The site on this HTH luxR-type domain-containing protein from Enterobacterales poses a mixed chemical problem. Its helices and loops set hydrophobic side chains and cysteines among hydroxyls and charges of both signs, so an antibody Fv has to cover nonpolar surface while finding partners for the polar groups it buries.

Target sequence: MLNSFQSWPLRSLFPELSESQFRAAALYALGTSNREAASICCITESAIKKHLARSREALGLEDLASLRTLFNCRMLAGLYATIAELPSKSNPAVLSAV

Starting Fv: VH: QVQLVQSGAEVKKPGSSVKVSCKASGGTLSDSVISWVRQAPGQGLEWMGWIDLDDGQTNYAQKFQGRVIITADESSNTAYMELNSLKSEDTAVYYCAKDLDPDDTDDDDTDGLAMAIWGQGTMVTVSS VL: DIVLTQTPLSLPVSLGDQASISCRSSQSVADIFGETLLHWYLQKPGQSPKLLIYKVSNRFSGVPDRFSGSGSGTDFTLKISRVEAEDLGVYFCSQVTRNPTITFGAGTKLELK

Backbone model:
């Protein structure tokens, strides 16, 4: 439906990853099995496993559980930063009045 | 430079089987996906299946499920396609093809089973 | 099942002309990331197919820049900016879908007038 997952701003949170590595890491972080991720991406399970291993290495991580944690933490922090930069119609004027 | 060399032409009778070989030279098939594609005389291309040499996993087109067996022998750097219960409609040129390597592209994103390197083709004729 | 419809089936040209070949899929198969696995091949007479364009618009190594691919959704186009004699032959599109499986179009023959 929307291009938000592929382009701006969420893709830029992972400059270390290639496009294929980002796709695999994103699906893994969502809890998708390697078989299901391979089906979604129209690639082999072997390719998914390689992309996950290379994502872990590119991010300097020791295991896939750390990959999921880092991916989700960056995503949440990035979403939070984006929300905080929205126009603050409810915040600045109230704080200044006090 | 990787090249794929296929076995020679074959003439077969209906009901028999054929096994076509596809040997890589100038490189390895390891970690490659090898597809098999056929082309009947004067017709278009028809995908039959692939094998992922990293784990030996295969996938076959529904039309050929139950008749085709795709295998590989990494020690001889060779993939094979066996088609059973041959009919006259199976008369075609059979190709093997290898997917992209990272070195074949500028962007390292080689997913998608694009068939980058093709064998020369093997003519299989099925006649009485 | 994905059906790829190529038009025209035959495209007569003069050398130096621009050529445009269409591939239309029966349904969109872009993944949730927007990636579309549509590829283009050229088969010259008596030869094996050769890869030209992968994933809609990426030229394979050694393919001249007169070849370009574009499209989205269900409609895809291969363009040749100035046709040369070595470009003559049959052009096939293909699309990769789940599990993954591969489908080819019927081909477009690029030939001299």
């Amino acid at each position: 439906m929307l291009n938000s997952f592929q382009s701006w701003p969420l893709r830029s949170l992972f400059p270390e990853l290639s496009e294929s590595q980002f796709r695999a890491a994103a699906l893994y972080a969502l809890g998708t099995s390697n078989r299901e991720a391979a089906s979604i991406c129209c690639i082999t399970e072997s390719a998914i496993k390689k992309h996950l291993a290379r994502s872990r290495e590119a991010l300097g991580l020791e295991d896939l559980a750390s990959l999921r944690t880092l991916f989700n933490c960056r995503m949440l922090a990035g979403l939070y930063a984006t929300i905080a930069e929205l126009p603050s119609k409810s915040n600045p004027a109230v704080l200044s009045a006090v | 430079q990787v090249q794929l060399v296929q076995s020679g032409a074959e003439v077969k009778k209906p009901g028999s089987s054929v096994k076509v070989s596809c040997k890589a030279s100038g490189g390895t098939l390891s970690d490659s996906v090898i597809s098999w594609v056929r082309q009947a005389p004067g017709q278009g291309l028809e995908w039959m299946g692939w094998i992922d040499l990293d784990d030996g996993q295969t996938n076959y087109a529904q039309k050929f499920q139950g008749r085709v067996i795709i295998t590989a022998d990494e020690s001889s750097n060779t993939a094979y396609m066996e088609l059973n219960s041959l009919k006259s409609e199976d008369t075609a040129v059979y190709y093997c093809a290898k997917d992209l390597d990272p070195d074949d592209t500028d962007d390292d994103d080689t997913d998608g089973l694009a068939m980058a390197i093709w064998g020369q083709g093997t003519m299989v004729t099925v006649s009485s | 099942d994905i059906v790829l419809t190529q038009t025209p089936l035959s495209l007569p040209v003069s050398l130096g002309d621009q050529a445009s070949i269409s591939c239309r899929s029966s349904q969109s198969v872009a993944d949730i990331f927007g990636e579309t696995l549509l590829h283009w091949y050229l088969q010259k007479p008596g030869q094996s197919p050769k890869l030209l364009i992968y994933k809609v618009s990426n030229r394979f190594s050694g393919v001249p820049d007169r070849f370009s691919g574009s499209g989205s959704g269900t409609d895809f186009t291969l363009k040749i900016s100035r046709v040369e004699a070595e470009d003559l032959g049959v052009y096939f599109c293909s699309q990769v879908t789940r599990n993954p499986t591969i489908t080819f179009g019927a081909g477009t023959k690029l030939e001299l007038k």

Numbering is sequential along each chain and follows no antibody scheme. Every structure and outcome here reflects a prediction model's reading of the interface, and none is a laboratory measurement.

The first variant makes light-chain V96S in CDR-L3 of the starting design, where the valine only grazes target C42. Predicted affinity goes down sharply. The model no longer settles on a pose. So faint a contact hardly explains the loss, and the valine may also support the loop's shape.

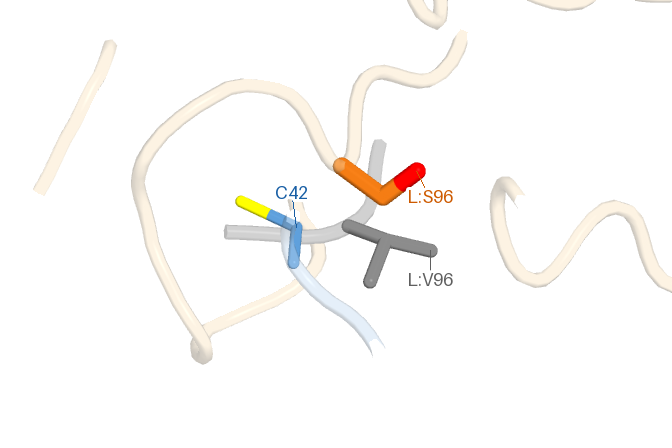
Light-chain V96S near target C42, with the old side chain gray, the new one orange and target residues blue. In every panel, a dashed line is a polar contact in that particular model; the description keeps to bonds found in a majority of the models.

The next variant combines heavy-chain D111G with light-chain D31W, I32F and P100V. Heavy-chain D111, in CDR-H3, lies against target I43 and H51 and hydrogen-bonds to the histidine. Light-chain D31 brushes target I40 and C41, its CDR-L1 neighbor I32 has no lasting contact, and light-chain P100 rests on target C42 and I43. The predicted effect on binding is neutral, and the starting design stays. In a shifted pose, the glycine loses the aspartate's contacts, the tryptophan meets target I40, the phenylalanine meets target F5, and the valine packs as the proline did. Gains and losses may cancel.

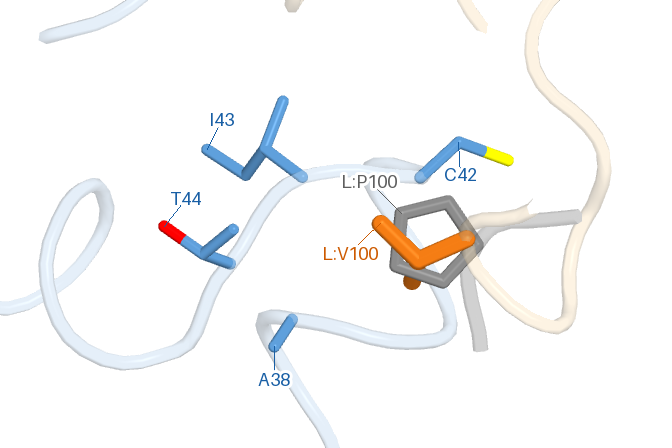
Light-chain P100V with target A38, C42, I43 and T44.

Heavy-chain D54W and D111S replace a CDR-H2 aspartate resting on target S46 and the aspartate bonded to target H51. In the model, the pair appears to impair binding. No reliable pose emerges, so added bulk and a lost hydrogen bond both remain possible causes.

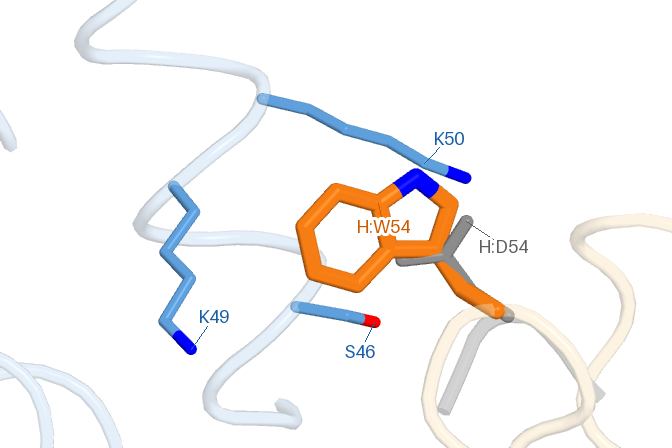
Heavy-chain D54W with target S46, K49 and K50.

Heavy-chain D52Y changes a CDR-H2 aspartate that sits against target T44 and hydrogen-bonds to it. For predicted binding, the mutation is detrimental. The complex cannot be placed with confidence. A short carboxylate probably suits this threonine better than a large phenol ring does.

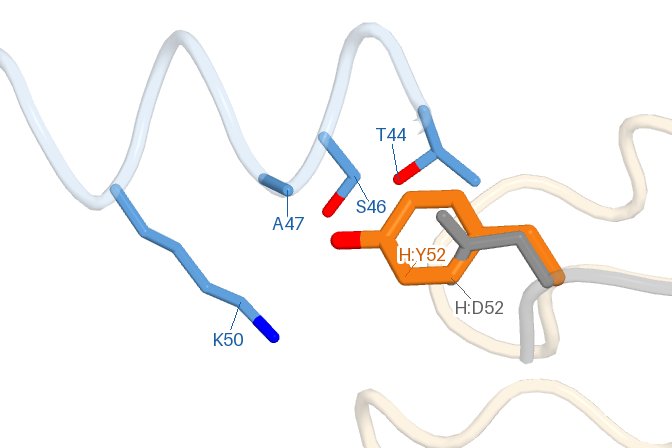
Heavy-chain D52Y laid onto the earlier design's pose, with target T44, S46, A47 and K50.

Heavy-chain P102E comes with light-chain T97S and P100S. The heavy-chain proline, in CDR-H3, has no stable partner, while in CDR-L3 the threonine skims target C42 and the proline covers target C42 and I43. Versus the running best, predicted affinity is higher, and all three mutations are carried forward. Heavy-chain E102 forms a salt bridge with target R54. Light-chain S100 stays against target C42 and hydrogen-bonds to the backbone of I43, while light-chain S97 remains peripheral. Nearby, light-chain N99 gains a bond to target S39. The new polar pairings plausibly help, though their shares cannot be separated.

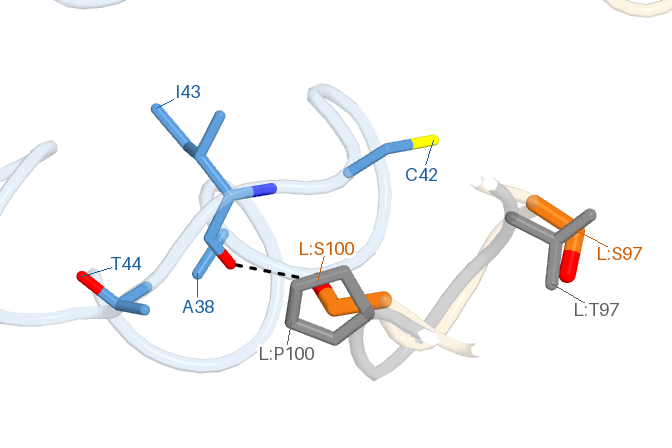
Light-chain P100S and T97S with target A38, C42, I43 and T44.

On this background come light-chain D31G, I32F, R98S and S100N. The aspartate and arginine make glancing contacts around target I40, the isoleucine packs against target L2 and I40, and the serine holds the target I43 backbone. Predicted affinity for this variant goes down. The asparagine keeps the backbone bond and the phenylalanine reaches target M1, but the pose moves. Heavy-chain D109 loses its salt bridge to target R23, and heavy-chain D52 its packing against target T44, so the cost may lie partly away from the mutations.

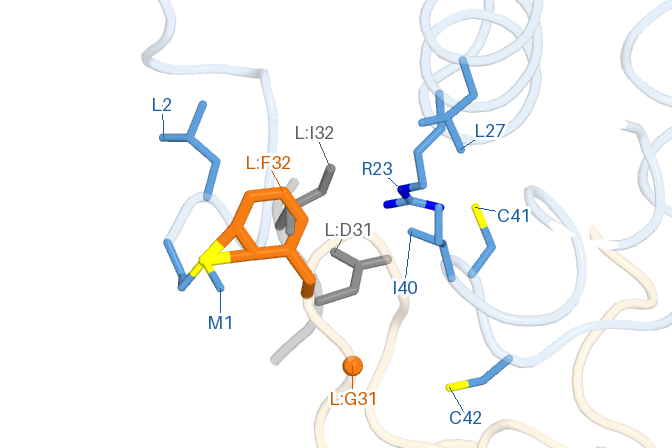
Light-chain I32F and D31G with target M1, L2, R23, L27, I40, C41 and C42.

Light-chain F33Q, L37I and S97I are tested together. In CDR-L1, the phenylalanine lies across target R23, A26 and L27, and the leucine meets target C42, which the serine only brushes. The computed effect on binding is strongly negative. There is no dependable pose. Trading an aromatic ring for an amide on a largely nonpolar patch is a likely contributor, but that change is not isolated.

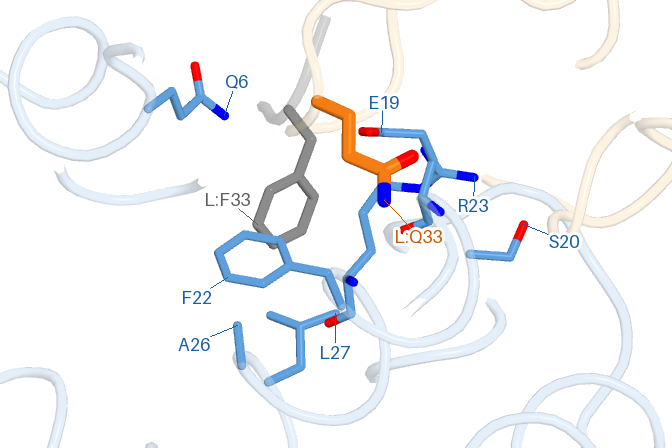
Light-chain F33Q laid onto the earlier design's pose, with target residues including R23, A26 and L27.

Another variant joins heavy-chain D109Y and D111E to light-chain G34E and R98D. Both aspartates hydrogen-bond to target S20, the first also pairing with target R23 and the second with target H51. The glycine has no steady contact, and the arginine lightly touches target E36 and nearby residues. The set appears to impair modelled binding severely. With no trustworthy pose, the cause is uncertain, although the mutations remove a salt bridge and could put an acid beside target E36.

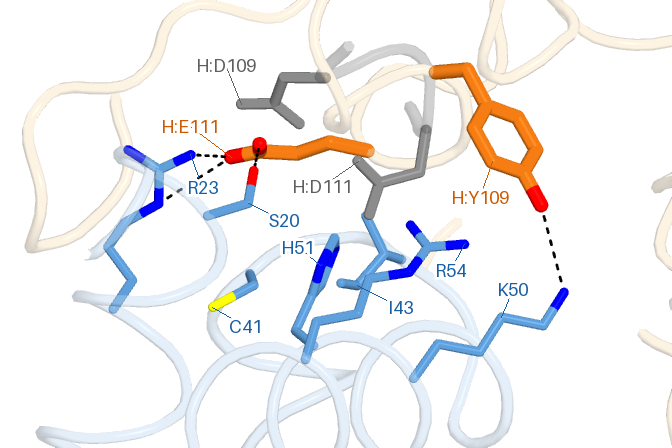
Heavy-chain D111E and D109Y with target residues including S20, R23, H51 and R54.

Heavy-chain D52E accompanies light-chain F33W, V96L and S100E. The aspartate now bonds to target T44 and S46, the phenylalanine covers the patch around target A26, and the valine and serine both sit against target C42. For predicted binding, the combination is highly detrimental. The model finds no convincing arrangement. Every replacement is larger than the original, which suggests crowding.

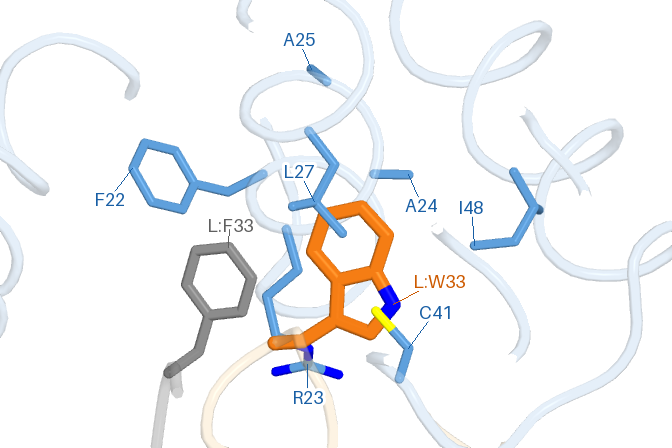
Light-chain F33W laid onto the earlier design's pose, with target residues including F22, R23, L27 and C41.

Heavy-chain D109S and light-chain F33Y alter two partners of target R23, the aspartate that pairs with its charge and the ring that lies against it. Predicted affinity falls steeply. The pose is unresolved. Either the shorter, uncharged serine or a hydroxyl added at a nonpolar patch could be responsible.

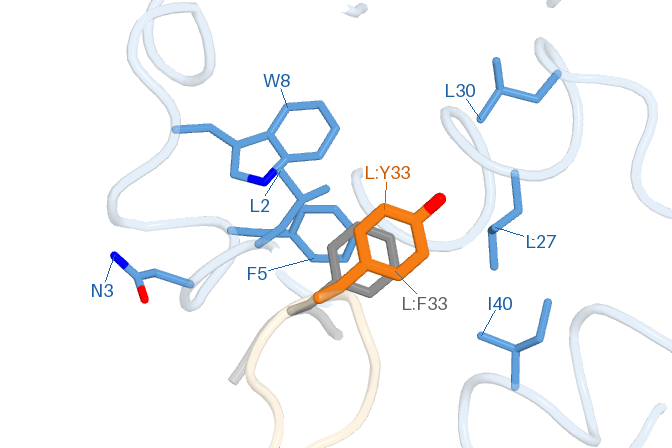
Light-chain F33Y with target residues including F5, W8, L27, L30 and I40.

Light-chain S100F, alone, replaces the serine that touches target C42 and bonds to the I43 backbone. The predicted effect on binding is strongly negative. The Fv has no well-defined placement. A phenyl side chain cannot make that hydrogen bond and is probably too large for a space that accommodates proline, valine or serine.

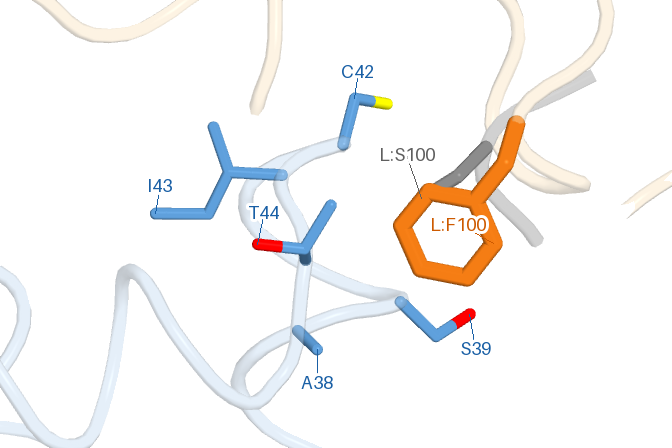
Light-chain S100F with target A38, S39, C42, I43 and T44.

Heavy-chain D108P changes a CDR-H3 aspartate with no persistent target contact. It appears to improve predicted binding and joins the running best. The proline rests on target S18, while heavy-chain D109 gives up its salt bridge with target R23 for hydrogen bonds to target S18 and the E19 backbone. Proline may restrain this acidic loop in a useful shape, and that particular salt bridge seems dispensable.

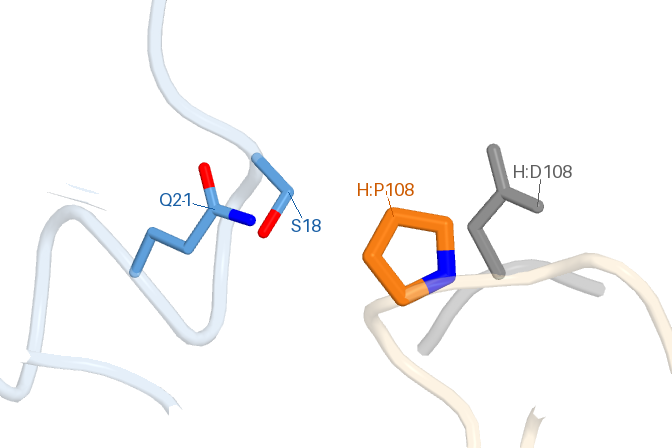
Heavy-chain D108P with target S18 and Q21.

Heavy-chain V33I, P108G and D111W follow. The CDR-H1 valine grazes target T44, the proline meets target S18, and the aspartate engages target I43 and H51. For computed binding, these mutations are very detrimental. No pose is secure enough to interpret. Glycine may loosen the loop, and tryptophan may fit poorly where a small acid bonded to histidine.

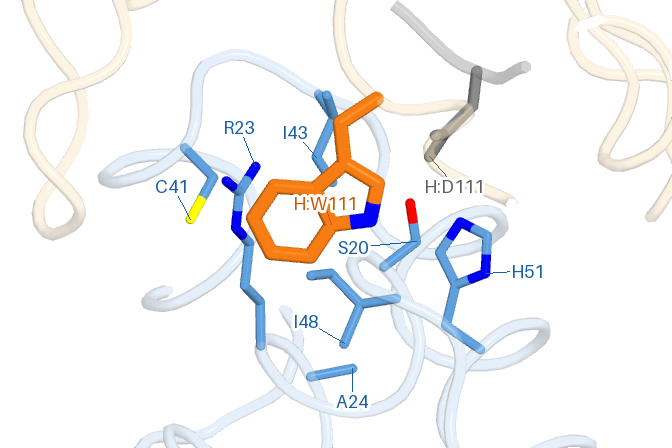
Heavy-chain D111W with target residues including S20, R23, I43 and H51.

Light-chain E35Q and N99G change a CDR-L1 glutamate salt-bridged to target R23 and a CDR-L3 asparagine that bonds to target S39 through both side chain and backbone. Against the running best, expected affinity is higher, and both are kept. The glutamine still lies along target R23, now with a hydrogen bond, and the glycine bonds backbone to backbone with target S39. Light-chain R98 gains packing against target I40, and light-chain S100 a bond to the target A38 backbone. Glycine may let CDR-L3 settle closer, though neither mutation is tested alone.

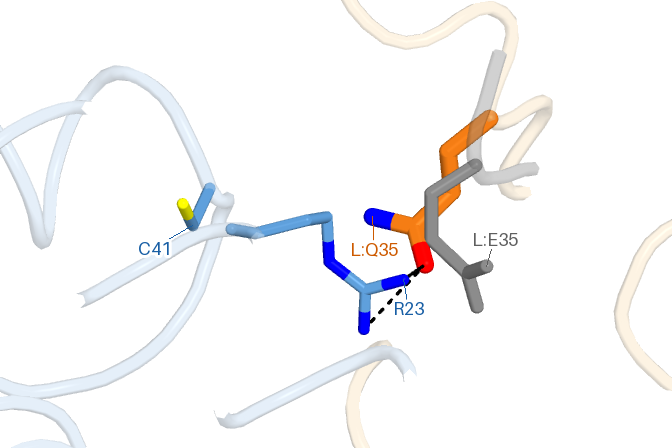
Light-chain E35Q with target R23 and C41.

Heavy-chain D106G and L113M come with light-chain V29A and L37D. The aspartate and valine have no regular contact, the heavy-chain leucine skims target C42, and the light-chain leucine packs against it. Predicted affinity goes up, and all four are carried forward. Heavy-chain M113 packs against target I43, light-chain D37 only brushes target C41 and C42, and the glycine and alanine still lack partners. Elsewhere in CDR-H3, the heavy-chain P108 backbone bonds to target R54, and heavy-chain D109 to target Q21. The flexible methionine and these loop adjustments may outweigh the lost leucine packing.

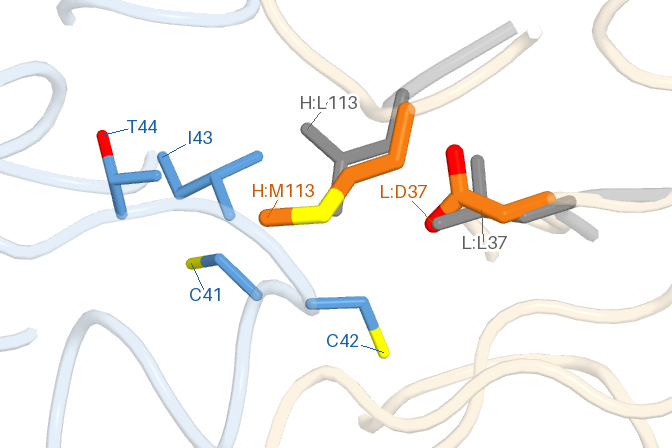
Heavy-chain L113M and light-chain L37D with target C41, C42, I43 and T44.

Heavy-chain D111W is now combined with light-chain I32F and S100N. The aspartate bonds to target S20 and H51, the isoleucine rests on target I40, and the serine bonds to the backbones of target A38 and I43. The modelled effect on binding is strongly negative. The tryptophan lies against target S20, R23 and I43 without the aspartate's hydrogen bonds, the phenylalanine touches the target only loosely, and the asparagine keeps just the I43 bond. Added bulk seems a poor exchange for these polar contacts.

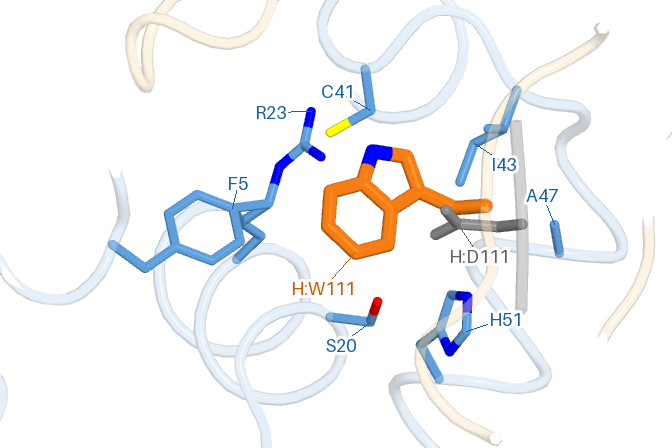
Heavy-chain D111W with target residues including F5, S20, R23, I43 and H51.

Heavy-chain Q57N shortens a CDR-H2 amide that hydrogen-bonds to target E45. It appears to have essentially no effect on predicted binding, so the glutamine stays. Asparagine makes the same bond, suggesting that either length can reach.

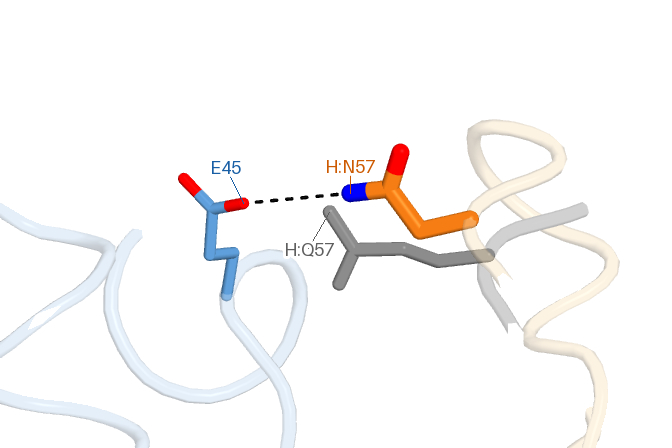
Heavy-chain Q57N with target E45.

Heavy-chain D111Y is tested with light-chain D37E, S97P and R98L. The heavy-chain aspartate holds target S20 and H51, the light-chain aspartate and serine brush target C42, and the arginine pairs with target E36 while lying on I40. For predicted binding, the variant is highly detrimental. The tyrosine scarcely meets target I43 and H51, and the leucine keeps the packing but cannot form the salt bridge. The glutamate packs against target C42, which the proline only grazes. Light-chain Q35 and heavy-chain D54 also lose their bonds to target R23 and S46, so the decline probably reflects several polar losses.

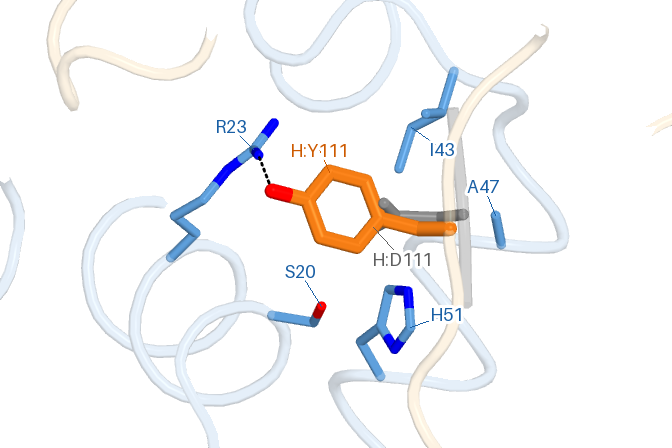
Heavy-chain D111Y with target S20, R23, I43, A47 and H51.

The best design overall carries heavy-chain P102E, D106G, D108P and L113M with light-chain V29A, E35Q, L37D, T97S, N99G and P100S. It is predicted to bind far better than the start, and its modelled interface is confident.

Final Fv: VH: QVQLVQSGAEVKKPGSSVKVSCKASGGTLSDSVISWVRQAPGQGLEWMGWIDLDDGQTNYAQKFQGRVIITADESSNTAYMELNSLKSEDTAVYYCAKDLDEDDTGDPDTDGMAMAIWGQGTMVTVSS VL: DIVLTQTPLSLPVSLGDQASISCRSSQSAADIFGQTDLHWYLQKPGQSPKLLIYKVSNRFSGVPDRFSGSGSGTDFTLKISRVEAEDLGVYFCSQVSRGSTITFGAGTKLELK

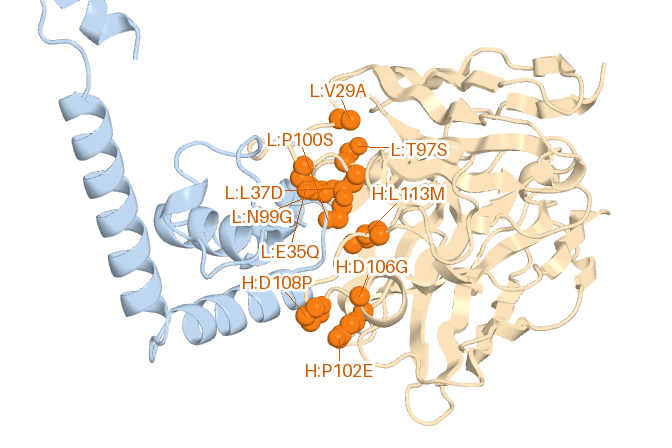
The whole final complex, with the target pale blue, the binder pale orange and side chains that differ from the start as orange spheres.

The predictions favor compact residues along the target stretch from A38 to I43. Light-chain G99 and S100 bond to its backbone, while light-chain V96, light-chain I32 and heavy-chain M113 supply aliphatic packing against target C42, I40 and I43, respectively. Light-chain R98 adds a salt bridge to target E36. Light-chain F33 provides a plain aromatic ring for target W8, R23, A26 and L27, and a neutral amide at light-chain 35 is enough to partner target R23.

On the polar side, the predictions favor short acids. Heavy-chain D52, D54 and D55 meet the hydroxyl-bearing target T44 and S46, with heavy-chain W50 against the threonine and an amide at heavy-chain 57 reaching target E45. Heavy-chain D111 bonds to target S20 and H51. Heavy-chain D109, following the favored proline at 108, engages target S18, Q21 and R54, taking the salt bridge that heavy-chain E102 made earlier.

The clearest things to avoid, each disfavored as a single mutation, are serine at light-chain 96, phenylalanine at light-chain 100 and tyrosine at heavy-chain 52. Every variant that enlarges heavy-chain D111 or replaces light-chain F33 is also predicted to bind far worse, although each carries other mutations too. Across this site, the predictions favor well-placed hydrogen bonds and close-fitting loops over added aromatic bulk.